# Substitutions in a minibinder against bacterial guanylate kinase

Target, bacterial guanylate kinase: MITDDKGRLFVISGPSGAGKGTVCDRIRELLPQAVFSVSATTRPPRNGEKDGEHYFFVSKSRFEQMINDGALLEYDRHFGNYYGTPKKFVVERLCEGKDVILEIDVAGALQVKENYPDCRLIFLAPPSIEALKERLKKRNSESDEQIAERLARVEKETANLNRYDYVVINDRLDKAVEEIIEILNSRR

Starting binder: QLVPPNFTPADFRRGLDEHDRLYRLWKSGVPPSAWTAEQRRVFILMSAFLDELEREARGISPEDDRYR

Modelled complex:
């Protein structure tokens, strides 16, 4: 029932520096009817952020209650703060036949794919990571063996990364946005 | 070649080389939509792993994120 008449769930995800926020802001401008989910977080709001608009800013105890109640579609913890996607809003919009877009990190995207196998994952990547690779070369804090072991664990633990349906490299903002809008407008 | 059961330093270096090659392929005009599923998997895996290494090295906190 939910799969036949419901809207589609899209997830825009990718590494730091890929420009995910800027791309999503442009999508909101060009597709004002697009439905974006608002994440919950335990970090305090920054200057200019508003509750219910940028995030639902909740206490740590409230967030942990949401975890225990199964009220999150996905969640992750970064440096002492939680981030997550409230399930109710997303499920209700999908059941109404509306498409919903999530703007979340890679770990969260894979969790969503586990819970919603029919979702469309879009991996947004930067046009180059040469500066990052040069920093890794200069760092001698870990051996090649240690790095390989960590990668093997990440690969095993992050499930099937081939489940991303699309890759978009964000070199020109307008082109990347156009590509994603084409994906959002495509038929099944 | 199938992914081996044991991941070695040589496997990591091959992943980095393939990741570089895929960026060059994209720059030459081959969009990611034309890549094979395995090429996309390697690209995403290496991109996500390198991002995790950078985040660990930077020690990012909520206060450090305010200027993103």
């Amino acid at each position: 029932m939910i799969t036949d008449d419901k809207g589609r769930l899209f997830v825009i995800s990718g590494p730091s520096g890929a420009g995910k926020g800027t791309v999503c802001d442009r999508i909101r401008e060009l597709l004002p009817q697009a439905v974006f989910s608002v994440s919950a977080t335990t970090r305090p709001p920054r200057n200019g952020e508003k509750d219910g608009e940028h995030y639902f800013f909740v206490s740590k105890s409230r967030f942990e209650q949401m975890i225990n109640d199964g009220a999150l579609l996905e969640y992750d913890r970064h440096f002492g703060n939680y981030y997550g996607t409230p399930k109710k809003f997303v499920v209700e919009r999908l059941c109404e036949g509306k498409d919903v877009i999530l703007e979340i990190d890679v770990a969260g995207a894979l969790q969503v794919k586990e819970n919603y196998p029919d979702c469309r994952l879009i991996f947004l990547a930067p046009p180059s990571i040469e500066a990052l690779k040069e920093r890794l070369k200069k760092r001698n804090s870990e051996s090649d063996e240690q790095i390989a072991e960590r990668l093997a664990r990440v690969e095993k633990e992050t499930a099937n990364l081939n489940r991303y349906d699309y890759v978009v490299i964000n070199d020109r903002l307008d082109k990347a946005v156009e590509e994603i809008i084409e994906i959002l407008n495509s038929r099944r | 070649q199938l992914v081996p059961p044991n991941f070695t330093p040589a496997d990591f270096r091959r992943g980095l080389d393939e990741h570089d090659r895929l960026y060059r392929l994209w720059k030459s005009g081959v969009p990611p939509s034309a890549w094979t599923a395995e090429q996309r998997r390697v690209f995403i895996l290496m991109s996500a792993f390198l991002d995790e290494l950078e985040r660990e090295a930077r020690g990012i906190s909520p206060e450090d994120d305010r200027y993103r």

Every structure and every verdict on binding here came from computational prediction, not measurement.

## Step 1: P62Y

The binder with P62Y was predicted to bind about as avidly as the starting design, which remained the parent sequence. The proline, in the binder's C-terminal loop, only grazed the target's R46, whereas the larger tyrosine rested against the target's H78. That new aromatic contact brought no evident benefit.

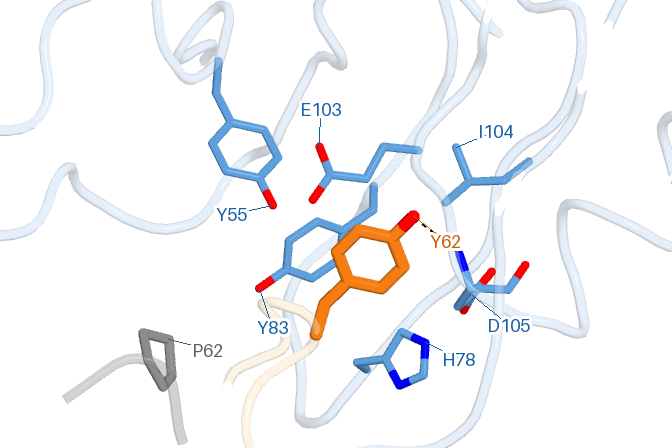
P62Y near target H78, Y83 and D105, with the old binder overlaid on the new pose, the old side chain gray, the new one orange and target residues blue. Each close-up shows one of several predicted models, with close polar atoms joined by dashes; some don't hold up in repeat predictions, and the text doesn't count them.

## Step 2: S61V

S61V appeared inconsequential for predicted binding and was not kept. The serine, in the same loop, had no stable partner on the target. Valine supplied a small hydrophobic surface that met the target's F79, a chemically reasonable pairing that seemingly counted for little.

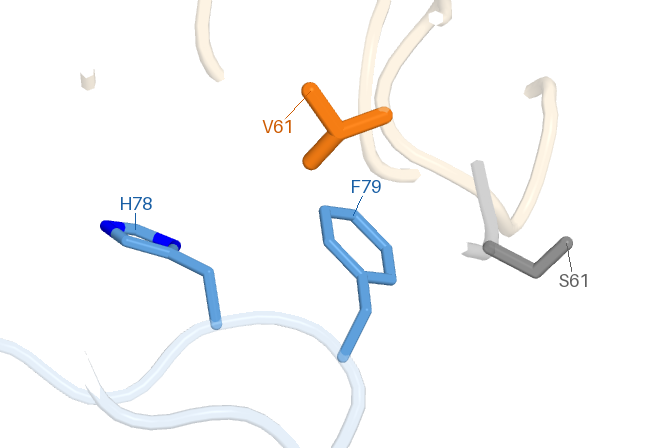
S61V beside target H78 and F79, with the old binder overlaid on the new pose.

## Step 3: W35L

With W35L in the binder, computed affinity held, and the parent sequence stayed as it was. The tryptophan, in the loop between the binder's two helices, brushed the target's V167 and I169, while leucine made no lasting contact. The large indole ring was probably contributing little directly.

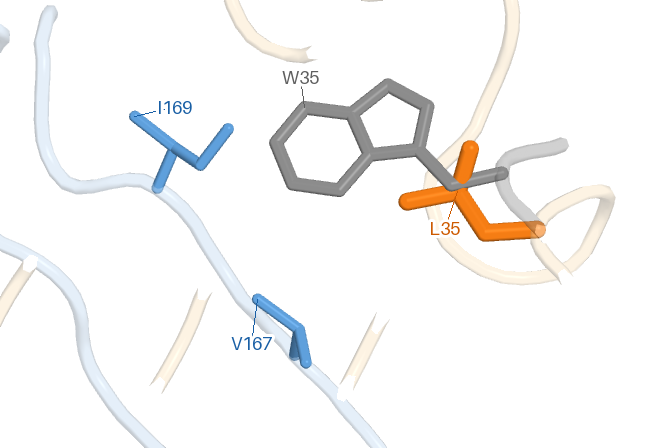
W35L with target V167 and I169.

## Step 4: P32I

The P32I binder was expected to bind less avidly than the parent sequence and was set aside. Both side chains, also in the connecting loop, lay against the target's strand residues V167 and I169, so the local contacts did not explain the loss. The pose shifted, however, and the binder's Y23 lost its hydrogen bond to the backbone of target P126. Proline's rigidity may have helped hold the loop in a useful shape.

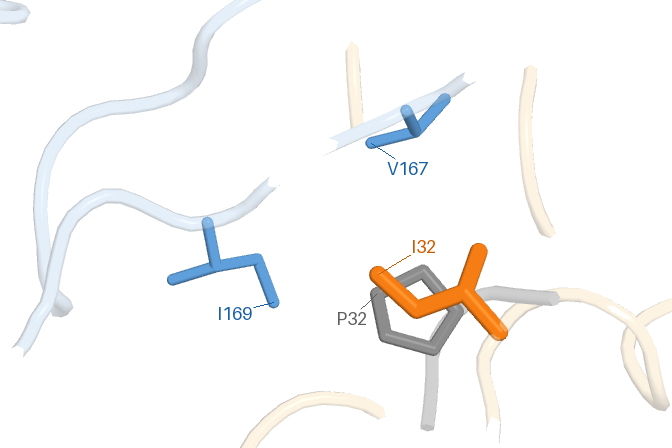
P32I with target V167 and I169.

## Step 5: D51V

D51V made little difference to modelled binding and was not retained. In the binder's second helix, aspartate had touched the target's P15 and hydrogen-bonded to both the backbone and side chain of S16. Valine gave up those bonds and, in a shifted pose, sat against target P15 and P126. New nonpolar contacts may have offset the lost polar ones.

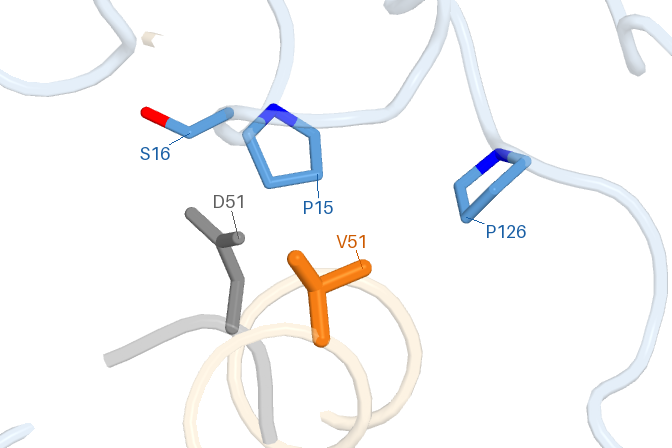
D51V among target P15, S16 and P126.

## Step 6: D20Y

When D20Y was introduced, predicted affinity fell, so aspartate stayed. This residue of the binder's first helix formed a salt bridge with the target's K133, although it also lay near the negatively charged E130. Tyrosine only skimmed both. The attraction to lysine was apparently worth more than relief from the nearby like charge.

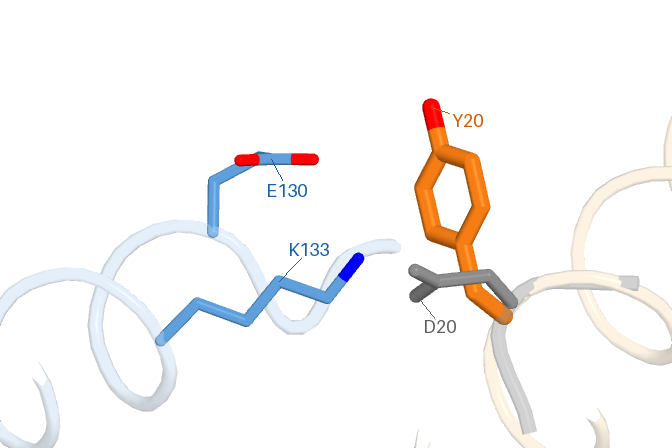
D20Y with target E130 and K133.

## Step 7: S61L

The binder carrying S61L was predicted to bind about as well as the parent sequence, which was left unchanged. Unlike serine, leucine reached the target's F79, and the neighboring binder residue P62 met target H78. As with valine, extra hydrophobic contact from this loop position did not pay.

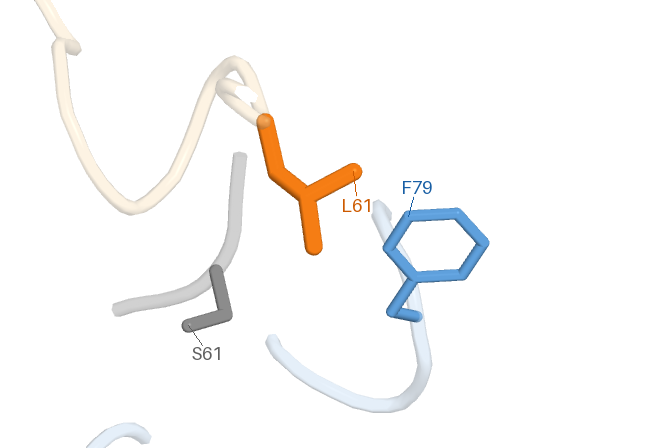
S61L beside target F79, with the old binder overlaid on the new pose.

## Step 8: D20H

D20H appeared detrimental to computed binding and was dropped. Histidine, mostly uncharged at neutral pH, made only glancing contact with the target's E130 and K133, and the salt bridge was again lost. Two different rings had now given the same result, suggesting that the binder benefited from a negative charge here.

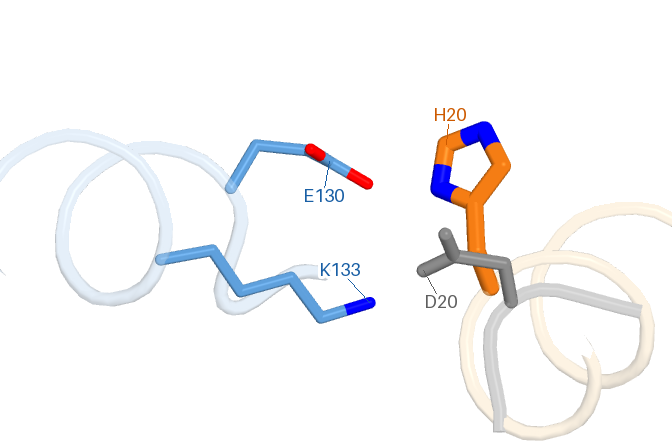
D20H with target E130 and K133.

## Step 9: F7P

With F7P, predicted affinity rose sharply, and this variant became the parent sequence. In the binder's N-terminal loop, proline touched the same target helix residues as phenylalanine had, L151 and A152. The gains lay nearby: binder V3, P5 and F12 picked up contacts with target L151, E155 and L136, respectively.

Proline restricts the backbone, so it may have settled the whole segment against the target. The improvement came despite some losses, including the hydrogen bond from binder Y23 to the backbone of target P126.

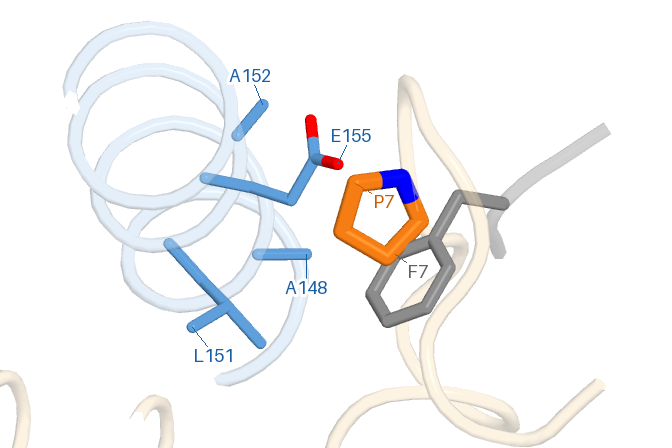
F7P with target A148, L151, A152 and E155.

## Step 10: R66D

The R66D binder was expected to bind about as avidly as the new parent sequence and was not carried forward. In the C-terminal loop, arginine had paired with the target's E49 while sitting near the positive R43 and R46. Aspartate only lightly touched target S16 and R46. An attraction and a repulsion disappeared together and may have cancelled.

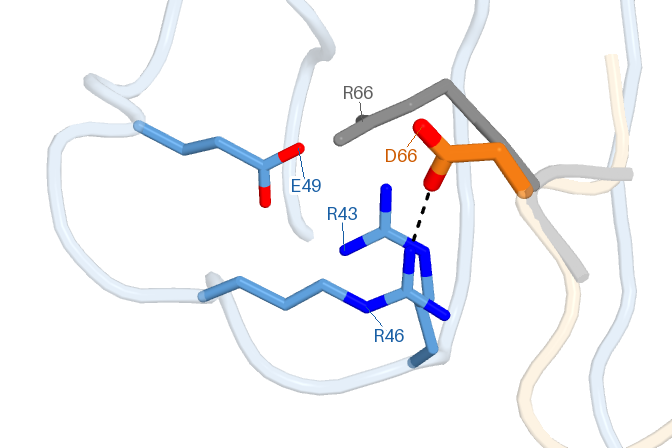
R66D with target R43, R46 and E49.

## Step 11: D64E

D64E looked neutral for predicted binding, and the parent sequence stood. The substitution kept the charge and lengthened this loop side chain by one methylene group. Both acids merely grazed the target's R46, so the extra reach produced no salt bridge.

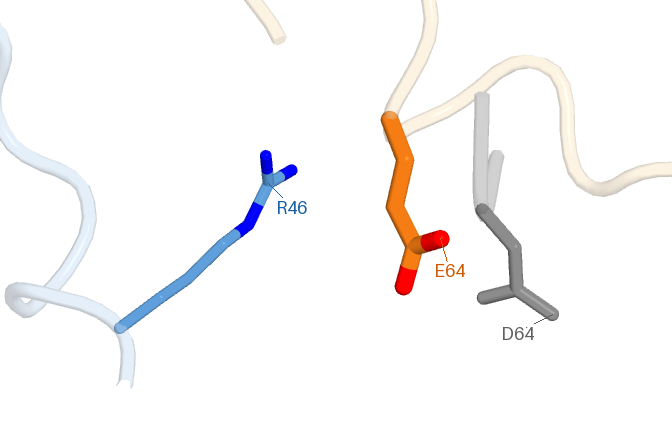
D64E beside target R46.

## Step 12: W35R

When W35R went into the binder, modelled affinity fell, and tryptophan was retained. In this parent sequence the tryptophan leaned on the target's V167. Arginine instead hydrogen-bonded to that residue's backbone and formed a salt bridge with target E179, while binder P32 lost contact with V167 and binder W26 with target D171.

Leucine had been tolerated here in the starting design, so the loss of the ring alone was an unlikely cause. The charged side chain may have drawn its neighbors into a poorer arrangement.

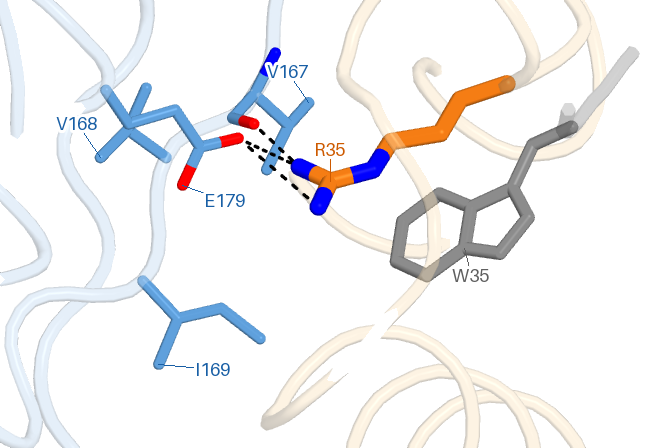
W35R with target V167, V168, I169 and E179.

## Step 13: Y23R

The binder with Y23R was predicted to bind far less avidly than the parent sequence and was discarded. From the first helix, tyrosine lay against the target's P127, S128 and I169 and hydrogen-bonded to the S128 backbone. Arginine bonded to the backbone of target P126 and P127 and touched I129, but the pose moved, and binder F12 and L16 both lost target L136. A flexible, charged chain seemed a poor replacement for a flat ring on this surface.

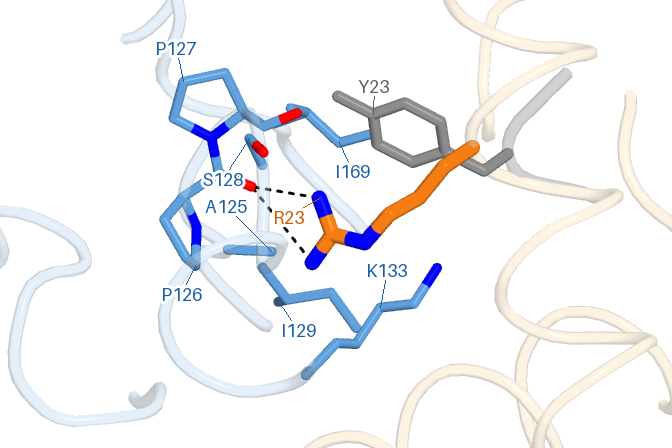
Y23R with target P126, P127, S128, I129 and I169.

## Step 14: A48I

A48I appeared beneficial to predicted binding and joined F7P in the parent sequence. The alanine, in the second helix, scarcely reached the target's P15. Isoleucine extended to target V106, F123 and L161, and probably filled hydrophobic space that a methyl group had left empty. It shared the last two partners with the binder's I44, one helical turn away, enlarging an existing nonpolar patch.

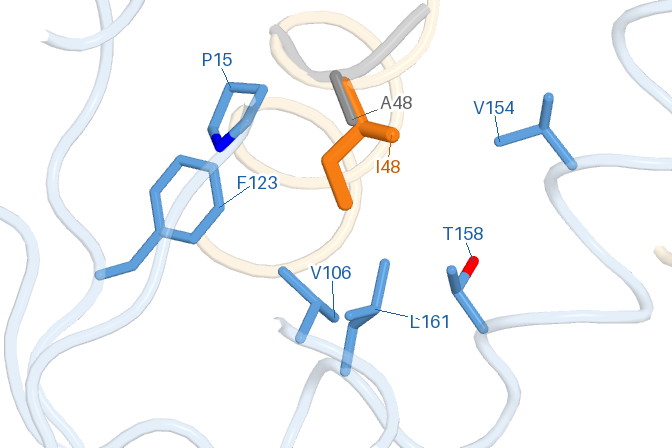
A48I with target P15, V106, F123 and L161.

## Step 15: L45F

With L45F in place, computed affinity declined, so leucine was kept. From the second helix, either side chain contacted the target's L151, V154, E155 and L161. With phenylalanine, however, binder V3, P5 and P7 lost their respective contacts with target L151, E155 and A152. The bulkier ring may have crowded the N-terminal loop away from the target helix they shared.

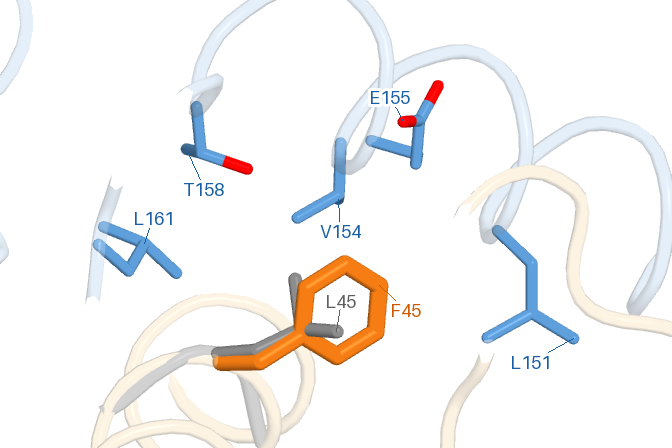
L45F with target L151, V154, E155 and L161.

## Step 16: D65M

The D65M binder was expected to bind about as avidly as the parent sequence and was not adopted. In the C-terminal loop, aspartate's hydrogen bond to the target's S16 gave way to simple contact between methionine and that serine. This position seemed to need neither the charge nor the bond.

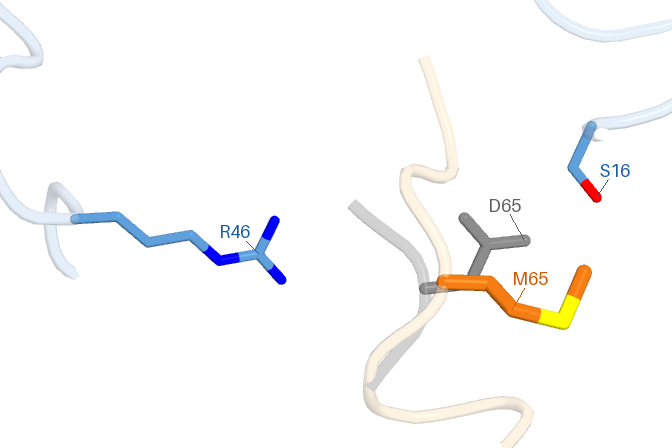
D65M with target S16 and R46.

## The resulting design

The best design was F7P+A48I, predicted to bind far better than the starting binder, with a confidently modelled interface.

Its sequence: QLVPPNPTPADFRRGLDEHDRLYRLWKSGVPPSAWTAEQRRVFILMSIFLDELEREARGISPEDDRYR

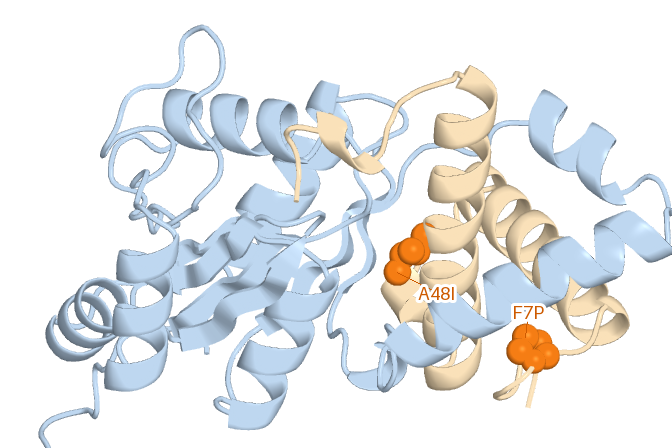
The whole F7P+A48I complex, with the target pale blue, the binder pale orange and the side chains that differ from the start as orange spheres.

## What this target wants from a binder

The predictions favored a hydrophobic face on the binder's second helix. There I44, L45, I48 and F49 covered a target surface including V106, F123, L151, V154 and L161, although I44 and F49 were never varied. Size mattered: isoleucine did better than alanine at 48, but phenylalanine did worse than leucine at 45.

On the binder's first helix, they favored tyrosine at 23, against target P127, S128 and I169, and an acidic side chain at 20, facing target K133. In the binder's loops, proline was preferred at 7 and 32, plausibly for its hold on backbone shape.

The predictions argued against arginine at binder positions 23 and 35, despite its new polar bonds, and against replacing the acid at 20 with an aromatic ring. Substitutions at 61, 62, 64, 65 and 66 changed little, so a new contact from the C-terminal loop was not in itself a sign of better predicted binding.